A Designed Minibinder on the FHA Domain of a Comamonadaceae Protein

The target is an FHA domain-containing protein from Comamonadaceae, and the sequence used may be one domain of it. FHA domains are best known for recognizing phosphothreonine-containing peptides. The binder is a helical minibinder of 92 residues.

Target sequence: MDYEKTMLFKPGMALPKIANSRPAPLTPAAPLQADVKVLSGAAAGRQVSLVKVVTTIGKPGVAVASITKRHHGFVLAHVEGDEKPVLNGESITDVPVTLKDGDRIEVVGTTMLFIQR

Starting binder sequence: SNSESLSDRELSPKLRRRLITAFRRHIARYGAKKFGGNVKAVFRNIKAIIDQAKDMDEFIDPAIYFLASAGLFRVFIDAMEEIEEEAAEEEQ

The two are predicted to dock like this:
């Protein structure tokens, strides 16, 4: 209830970028295309194209993660639930993490494959 | 759908107003139970991010980390889904 990690932004201040938040090169105009393919569970075989800014995965009320489309790639973040997503066998933190092609994501026991082309 | 990604857009004055409106609403909705009176400070930080960003990527980057650290990442999800739906309706 007292999640007091309120950011230090103040009116009139230039906003700090997240540390090393700017990817080194500006990506050419080539469109980013990616999918998430479910590998296990009742939804195995489903594939979702990541065309929206935000795509949610998981089970509402239990555990939910999100994949956010950015100009330079895709970012996995925890949204709700006691268990954080597992990325390549390791639980992420509350800090959003950049995905790469072939990454394996597990949410609520369901394993998924991130595919970027 | 095959709609162009909102993530590539510059922040026009209209899009800034939509972001401000959406985030104010969802911060109030989710923050009232978590923070009591701190909702205004959270919104002030989000508005500062919106005002400084030139395009959607410059908004999204600091916004996701700020809201994640505040335990309000659901706010980001819901507000961005609202913005995406509004953009899709305008394309029709």
């Amino acid at each position: 209830m007292d999640y007091e990690k309120t950011m230090l932004f103040k009116p009139g201040m230039a906003l700090p970028k997240i540390a090393n938040s700017r990817p080194a090169p500006l990506t050419p105009a080539a469109p980013l295309q990616a999918d998430v393919k479910v590998l296990s569970g009742a939804a195995a075989g489903r594939q979702v194209s990541l065309v929206k800014v935000v795509t949610t995965i998981g089970k509402p009320g239990v555990a939910v993660a999100s994949i956010t489309k950015r100009h330079h790639g895709f970012v996995l973040a925890h949204v709700e639930g006691d268990e954080k997503p597992v990325l390549n066998g390791e639980s992420i933190t509350d800090v959003p993490v950049t995905l790469k092609d072939g990454d394996r994501i597990e949410v609520v026991g369901t394993t998924m494959l991130f595919i970027q082309r | 759908s095959n709609s162009e990604s909102l993530s590539d857009r510059e922040l026009s004055p209209k899009l800034r107003r939509r972001l401000i409106t959406a985030f104010r609403r969802h911060i109030a909705r989710y923050g009232a139970k978590k923070f009591g009176g701190n909702v205004k400070a959270v919104f002030r930080n989000i508005k500062a991010i919106i005002d400084q960003a030139k395009d959607m990527d410059e908004f999204i980057d600091p916004a996701i980390y700020f809201l994640a650290s505040a335990g309000l990442f659901r706010v980001f999800i819901d507000a961005m889904e609202e913005i995406e739906e509004e953009a899709a309706e305008e394309e029709q």

The effects on binding described here are computed from modeled structures, as are the structures themselves, and none has been tested by experiment.

The site is a mixed surface. Target strands supply a greasy patch (Val54, Val75, Ala77, Val79), with polar Thr68 and the charged Arg70 and Glu80 close by; loops add Lys52, Val53, His71 and Pro96. In the starting model, binder helix 5 lay over the valines through Phe73, Phe76, Ile77 and Met80, while its Arg74 formed a salt bridge with target Glu80. Helix 4 faced target Arg70, His71 and Pro96 through Asp57, Asp61, Tyr65 and Ala68, and its Ile64 packed against Val75. Helix 3 touched the target's N-terminal segment near Phe9 and Leu15.

Each step altered the template, meaning the best design so far. A variant became the new template only if it was predicted to bind better.

The first step combined Ala48Glu on helix 3 with Arg74Phe on helix 5. The pair is predicted to be severely harmful, and the template stayed as it was. Ala48 had no lasting contact with the target, whereas Arg74 had its salt bridge with target Glu80. The variant's modelled placement was too uncertain to compare contacts. Phenylalanine carries no charge to pair with Glu80, which may have contributed, but the two substitutions were not separated.

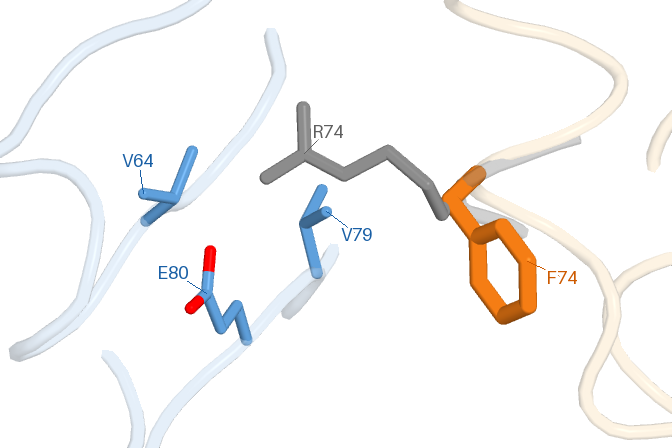
Arg74Phe near target residues Val64, Val79 and Glu80, with the old side chain gray, the new one orange and the target's residues blue. In every panel, a dashed line is a polar contact in that particular model; the text counts only contacts that most of the models share.

Next came Gly36Val, in a binder loop. It is a poorer predicted binder, so the template was kept. Gly36 did not touch the target, and the model of the variant gave no reliable placement. No lost contact explains the result; valine is bulkier than glycine, and the loop may not have accommodated it well.

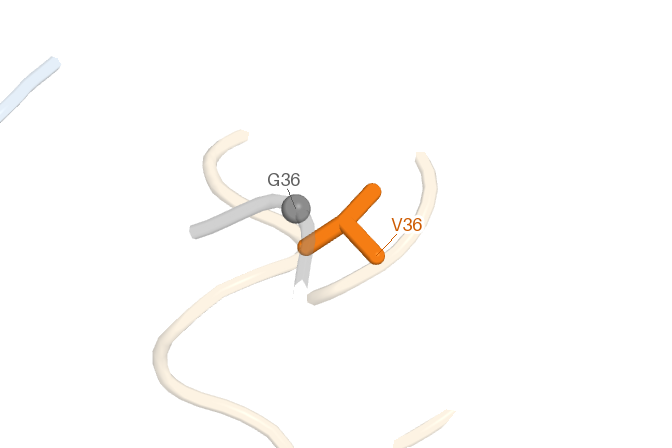
Gly36Val, in a part of the binder with no target residue close enough to be drawn.

The following step paired Asn38His, in the same loop, with Ile77Phe on helix 5. The modelled interaction gets much weaker, and the template did not change. Asn38 had no steady partner on the target, while Ile77 packed against target Val54 and Val79. No dependable arrangement emerged for the variant. Phenylalanine is also greasy but larger, so a problem of fit is possible, though histidine at 38 cannot be excluded as the cause.

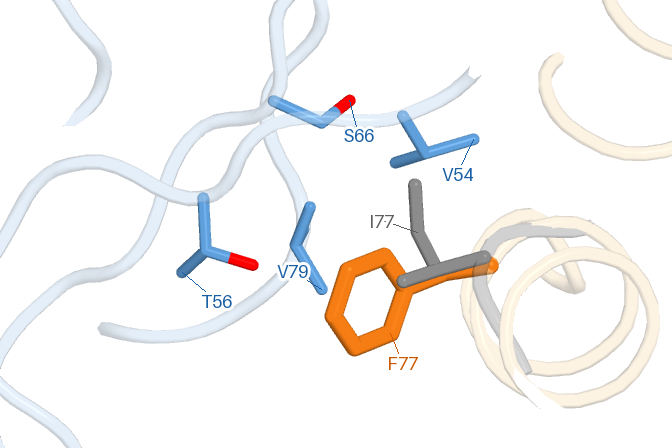
Ile77Phe near target residues Val54, Thr56, Ser66 and Val79.

Ile64Glu, on helix 4, was then tried alone. It is expected to reduce affinity greatly, and the template was retained. Ile64 had packed on target Val75, a greasy partner for a greasy side chain. The variant could not be placed with confidence, but a charged glutamate would probably be a poor replacement against that valine.

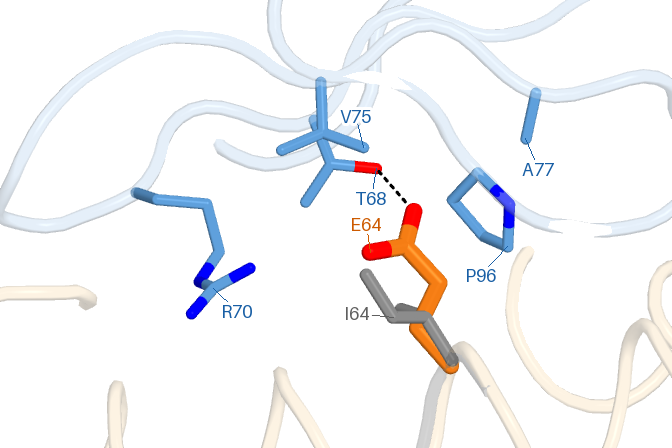
Ile64Glu near target residues Thr68, Arg70, Val75, Ala77 and Pro96.

Another pair joined Ala48Phe to Arg74Leu. This variant is a far poorer predicted binder, leaving the template in place. As before, position 48 had no settled contact with the target and Arg74 held target Glu80 by a salt bridge. The new placement was unreliable. Leucine, like phenylalanine, cannot replace the lost positive charge, which is a plausible part of the harm, but the pairing hides each substitution's share.

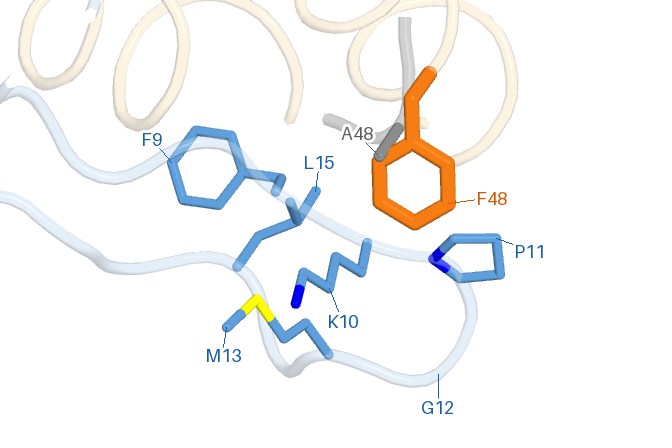
Ala48Phe near the target's N-terminal residues, including Phe9, Pro11, Met13 and Leu15.

Two helix 4 residues changed together in the next step, Asp61Gly and Tyr65Asp. The pair is predicted to be helpful, and it became the new template. Asp61 had formed a salt bridge with target Arg70, which Gly61 only grazed; Tyr65 had packed on target Pro96, and Asp65 had no steady contact. The binder shifted, Ile64 gained packing on Thr68, and Met80 lost its packing on Val53. The listed contacts do not account for the gain, though the new position of the binder may matter, and neither substitution can be credited alone.

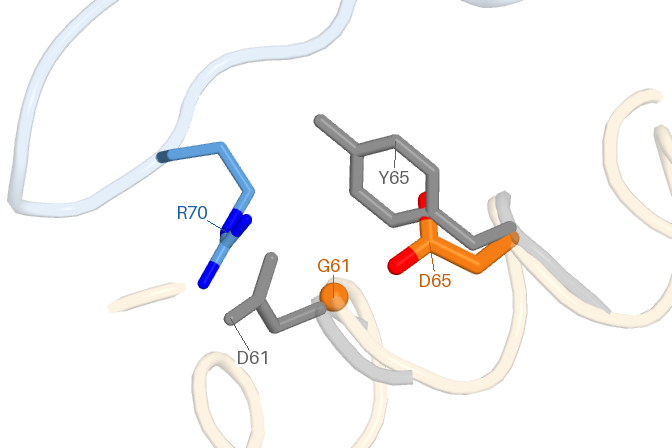
Asp61Gly and Tyr65Asp near target residue Arg70.

On this template, Glu4Tyr in helix 1 was combined with Met80Phe in helix 5. The modelled interaction gets weaker, so neither substitution was kept. Glu4 had only brushed target Ala14, and Tyr4 made no steady contact. Phe80 packed on target Val53 as well as Val54, and the side chain of Glu84 gained a hydrogen bond to the backbone of Val54. With contacts gained and a poorer result, the interface offers no clear explanation.

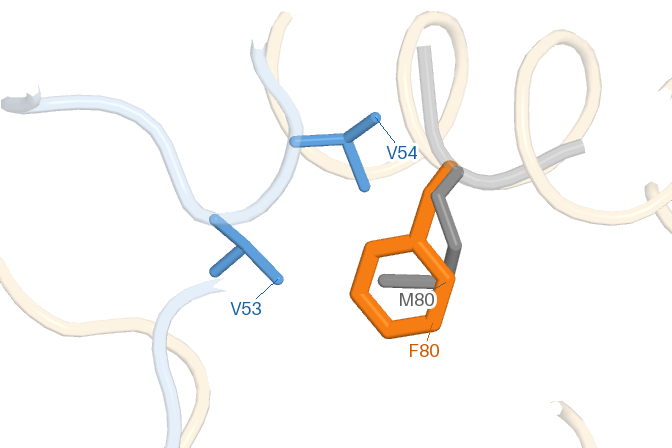
Met80Phe near target residues Val53 and Val54.

Asp57Arg and Gly61Tyr, both on helix 4, were the next pair. They are predicted to be strongly harmful, and the template stood. Asp57 had a salt bridge with target Arg70, and its side chain hydrogen-bonded to the backbone of His71; Gly61 came only lightly near Arg70. The variant had no trustworthy placement. Arginine at 57 would set like charges near each other, a likely source of trouble, although bulky Tyr61 may have added to it.

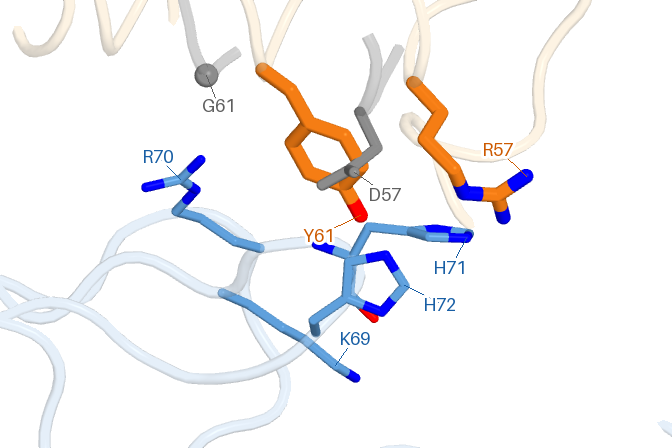
Asp57Arg and Gly61Tyr near target residues Lys69, Arg70, His71 and His72.

Phe76Tyr, on helix 5, was tested by itself. It is a better predicted binder and became the template. Phe76 had packed on target Thr68; Tyr76 packed on Val54 and formed a hydrogen bond with Thr68. The binder moved slightly out of its earlier position, and Arg74 lost its packing on Val79. The hydroxyl group may have helped by giving polar Thr68 a polar partner while the ring stayed on the greasy surface.

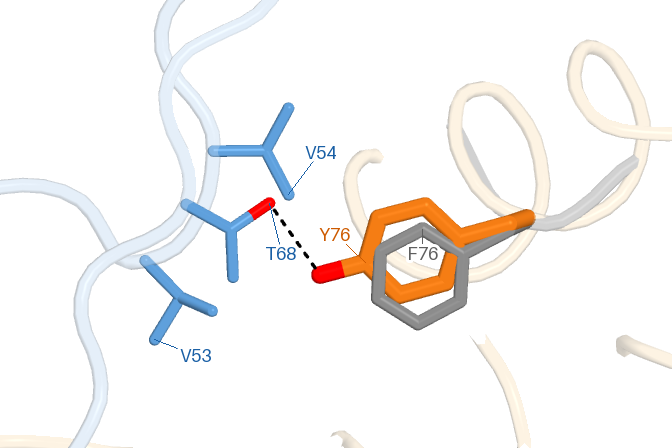
Phe76Tyr near target residues Val53, Val54 and Thr68.

Asp57Ser returned to helix 4 as a single substitution. It is expected to reduce affinity severely, and the template was unchanged. Asp57 had a salt bridge with target Arg70, a side-chain hydrogen bond to the backbone of His71, and a hydrogen bond from its own backbone to Arg70. Serine's placement was uncertain, but it is neutral and cannot form the salt bridge, which probably explains much of the loss.

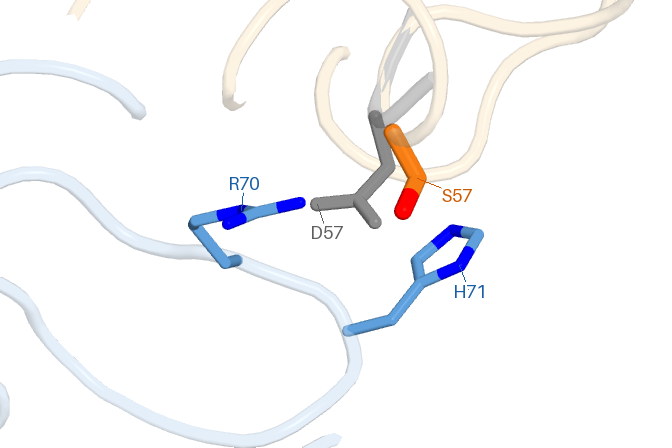
Asp57Ser near target residues Arg70 and His71.

Phe73Gln and Arg74Ile, neighbors on helix 5, were then introduced together. The variant is a much poorer predicted binder, and the template remained. Phe73 had packed on target Ala77 and Val79, but Gln73 kept only Val79. Ile74 lost the salt bridge with Glu80 and merely skimmed Val79. Ile77 gained packing on Thr56 as the binder shifted. Losing the positive charge opposite Glu80 may have cost more than that gain returned, with polar Gln73 a possible second cause.

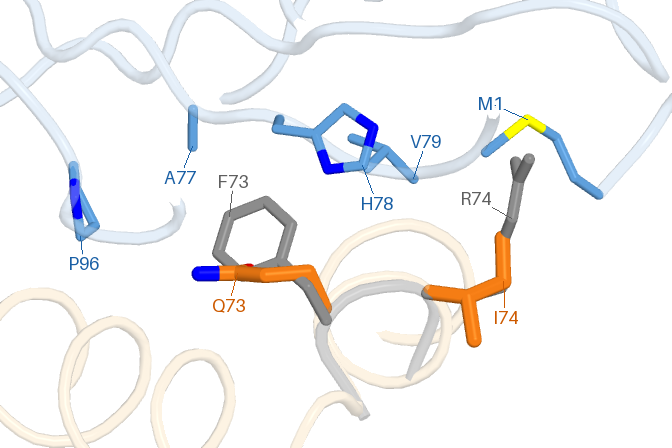
Phe73Gln and Arg74Ile near target residues Ala77, Val79 and Pro96, among others.

The next step joined Ile64Glu to Phe73Met. The modelled interaction gets stronger, and this pair became the template. Ile64 had by now been packing on target Thr68 and Pro96, no longer on Val75. Glu64 kept both contacts and added a hydrogen bond to Thr68 and a salt bridge with Arg70. Met73 kept Val79 but gave up Ala77. After a shift, Asp65 also formed a salt bridge with Arg70 and Ile77 packed on Thr56, while Asp57 lost its backbone hydrogen bond to Arg70 and Ser7 lost one to His71. Acidic groups around Arg70 may have helped, but Met73 arrived at the same time.

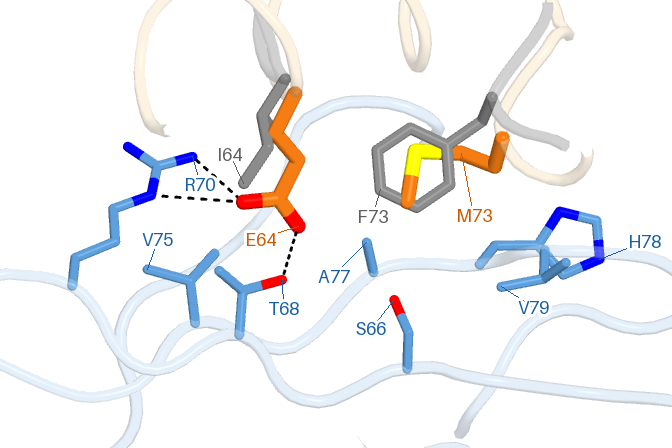
Ile64Glu and Phe73Met near target residues Thr68, Arg70, Ala77 and Val79, among others.

Glu64Tyr and Arg74Val followed as a pair. They are predicted to be very harmful, and the template was kept. Glu64 had its salt bridge with target Arg70 and hydrogen bond to Thr68; Arg74 had its salt bridge with Glu80. The variant settled into no reliable position. Both replacements are uncharged, so two charge pairings were probably lost, but their separate costs are unknown.

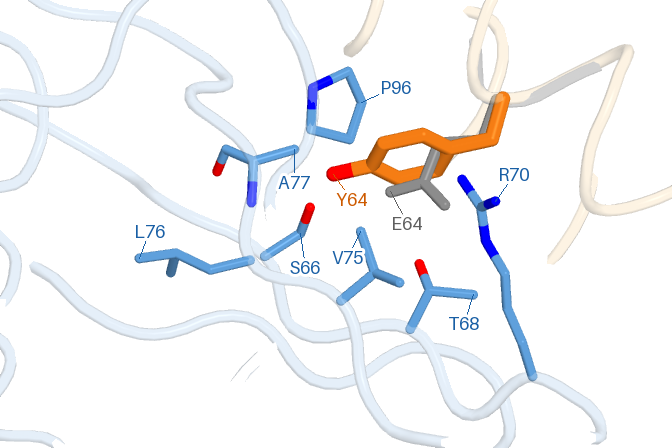
Glu64Tyr near target residues Thr68, Arg70, Val75 and Pro96, among others.

Ile60Thr on helix 4 was combined with Arg74Asn on helix 5. The modelled interaction gets far weaker, and the template held. Ile60 had made only light contact with target Val53, Thr68 and Arg70, and Thr60 still grazed Val53 and Arg70. Asn74 lost the salt bridge, leaving slight contact with Val79 and Glu80. Tyr76 also lost its hydrogen bond to Thr68. Asparagine is polar but neutral, so the missing charge is a likely contributor.

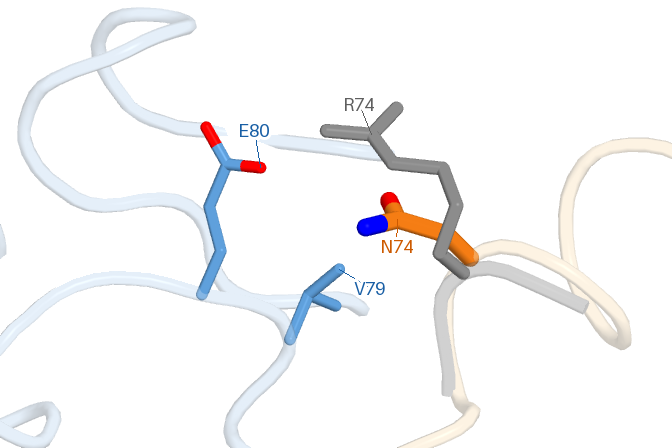
Arg74Asn near target residues Val79 and Glu80.

The same two positions changed again, to Ile60Phe and Arg74Tyr. This too is a far poorer predicted binder, and the template was not replaced. Phe60 packed on target Val53 and Arg70. Tyr74 packed on Val79 and Glu80 and hydrogen-bonded to Glu80, but formed no salt bridge. Asp57 lost its hydrogen bond to the backbone of His71, and Tyr76 exchanged its hydrogen bond with Thr68 for packing. The hydrogen bond from Tyr74 may not have made up for the lost charge pairing, though Phe60 could share the blame.

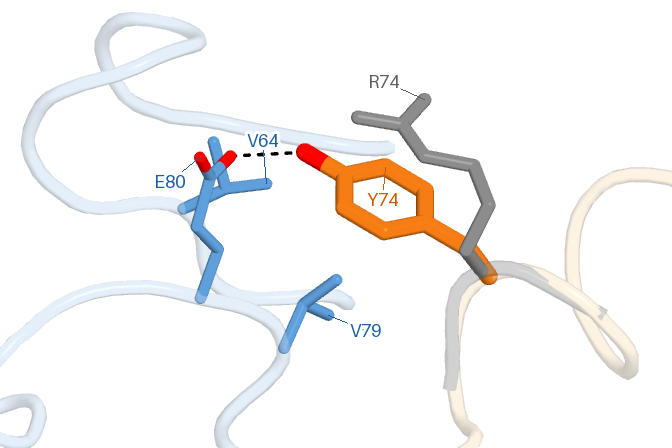
Arg74Tyr near target residues Val64, Val79 and Glu80.

Glu64Ser and Glu84Met were tried next. Together they are predicted to be harmless, with affinity about the same, so the template was kept. Ser64 lost every steady contact with the target, and Asp65 lost its salt bridge with Arg70. Met84 packed on Lys52, Val53 and Val54 but gave up the side-chain hydrogen bond to the backbone of Val53. Asp57 regained packing and a salt bridge with Arg70, which may have offset some of the losses.

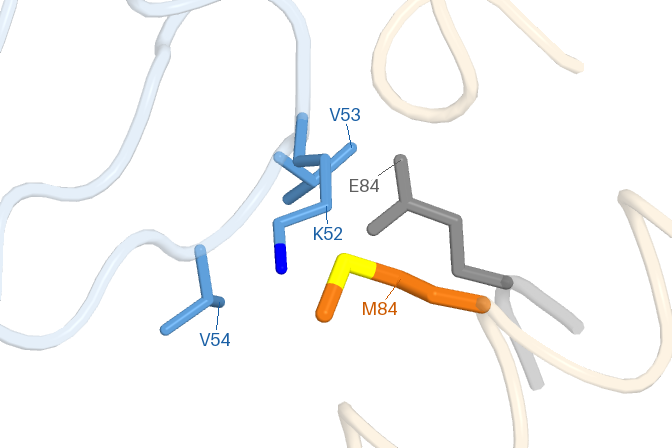
Glu84Met near target residues Lys52, Val53 and Val54.

Tyr76Phe took one residue back to its starting identity. Predicted affinity was again essentially unchanged, and the template retained Tyr76. The hydrogen bond to target Thr68 disappeared, while Phe76 packed on both Val54 and Thr68. Packing by the ring may have compensated for the lost hydroxyl, which suggests that the hydrogen bond added little in this later setting.

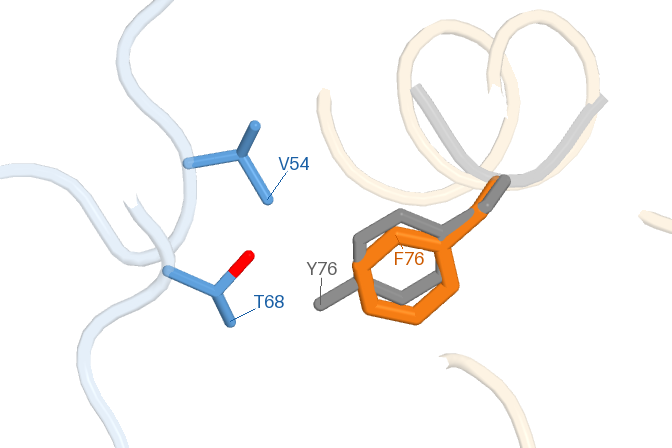
Tyr76Phe near target residues Val54 and Thr68.

Ala68Glu, on helix 4, was a single substitution. It is predicted to be severely harmful, and the template stayed. Small Ala68 had packed on target Pro96, but the variant gave no dependable placement. Glutamate is much larger and charged, so it probably fits poorly where alanine sat close to the proline.

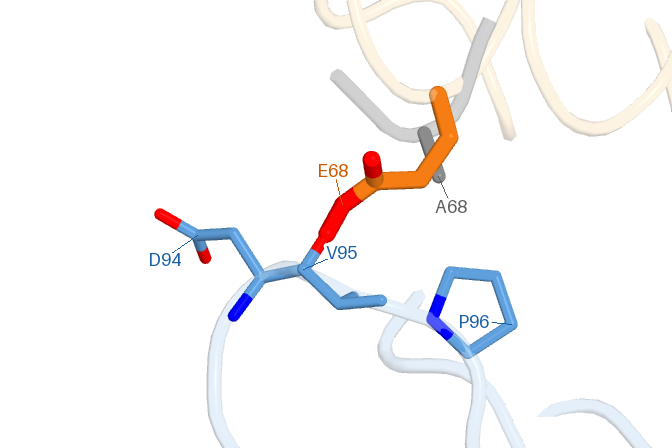
Ala68Glu near target residues Asp94, Val95 and Pro96.

Asp8His, in the loop after helix 1, was also made alone. It is expected to enhance affinity, and it became the template. Asp8 had no steady contact with the target; His8 only grazed His71. Ile60 gained packing on Val53, while Asp57 lost its side-chain hydrogen bond to the backbone of His71. These modest changes do not fully explain the improvement.

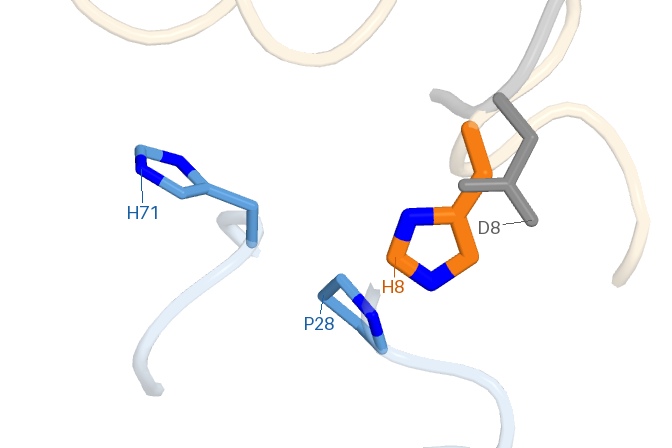
Asp8His near target residues Pro28 and His71.

That variant was the best design overall. It differs from the start by Asp8His, Asp61Gly, Ile64Glu, Tyr65Asp, Phe73Met and Phe76Tyr, and it is predicted to bind far better, with a confidently modelled interface.

Final binder sequence: SNSESLSHRELSPKLRRRLITAFRRHIARYGAKKFGGNVKAVFRNIKAIIDQAKDMDEFIGPAEDFLASAGLMRVYIDAMEEIEEEAAEEEQ

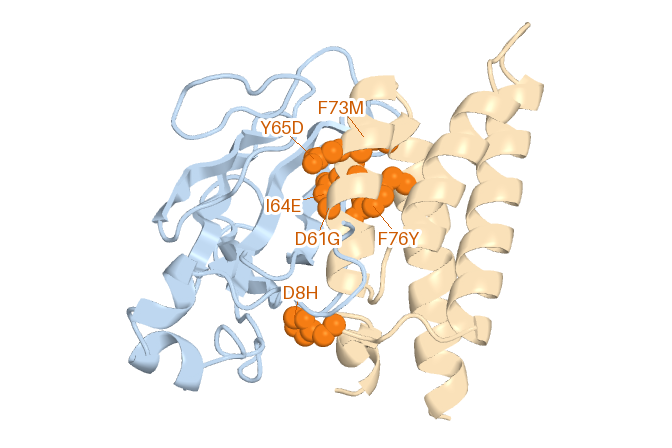
The whole final complex, with the target pale blue, the binder pale orange, and the side chains that differ from the start shown as orange spheres.

Taken together, the predictions favor a binder that matches charge at the two ends of the site and covers the valines between them. Opposite target Glu80, they favor arginine at binder position 74. Every replacement there, whether greasy, aromatic or polar, came with a large predicted loss, though always alongside a second substitution. Opposite target Arg70 and His71, they favor aspartate at 57: serine alone was severely harmful, and arginine was too, in a pair. Glutamate at 64 and aspartate at 65 can also pair with Arg70, but their value depends on the setting. Glu64 was harmful in the starting design and part of a helpful pair later, and replacing it with serine, together with Glu84Met, made little difference.

Over target Val53, Val54, Thr56 and Val79, the predictions favor greasy or aromatic side chains of suitable size. Isoleucine at 77 and methionine at 80 served in the best design, and the phenylalanine variants at both positions did worse, each in a pair. Methionine at 73 belonged to a helpful pair, while glutamine there belonged to a harmful one. At 76 an aromatic ring suits the surface, with tyrosine and phenylalanine nearly equal in the later template. Beside target Pro96, position 68 should stay small, since glutamate was severely harmful there.

Residues away from the target still deserve care: Gly36Val was harmful without any contact to lose, and Asp8His was helpful while gaining almost none of its own. Above all, the predictions advise against giving up the charges of Arg74 or Asp57 for extra greasy surface, and against putting bulk or charge where a small side chain already fits.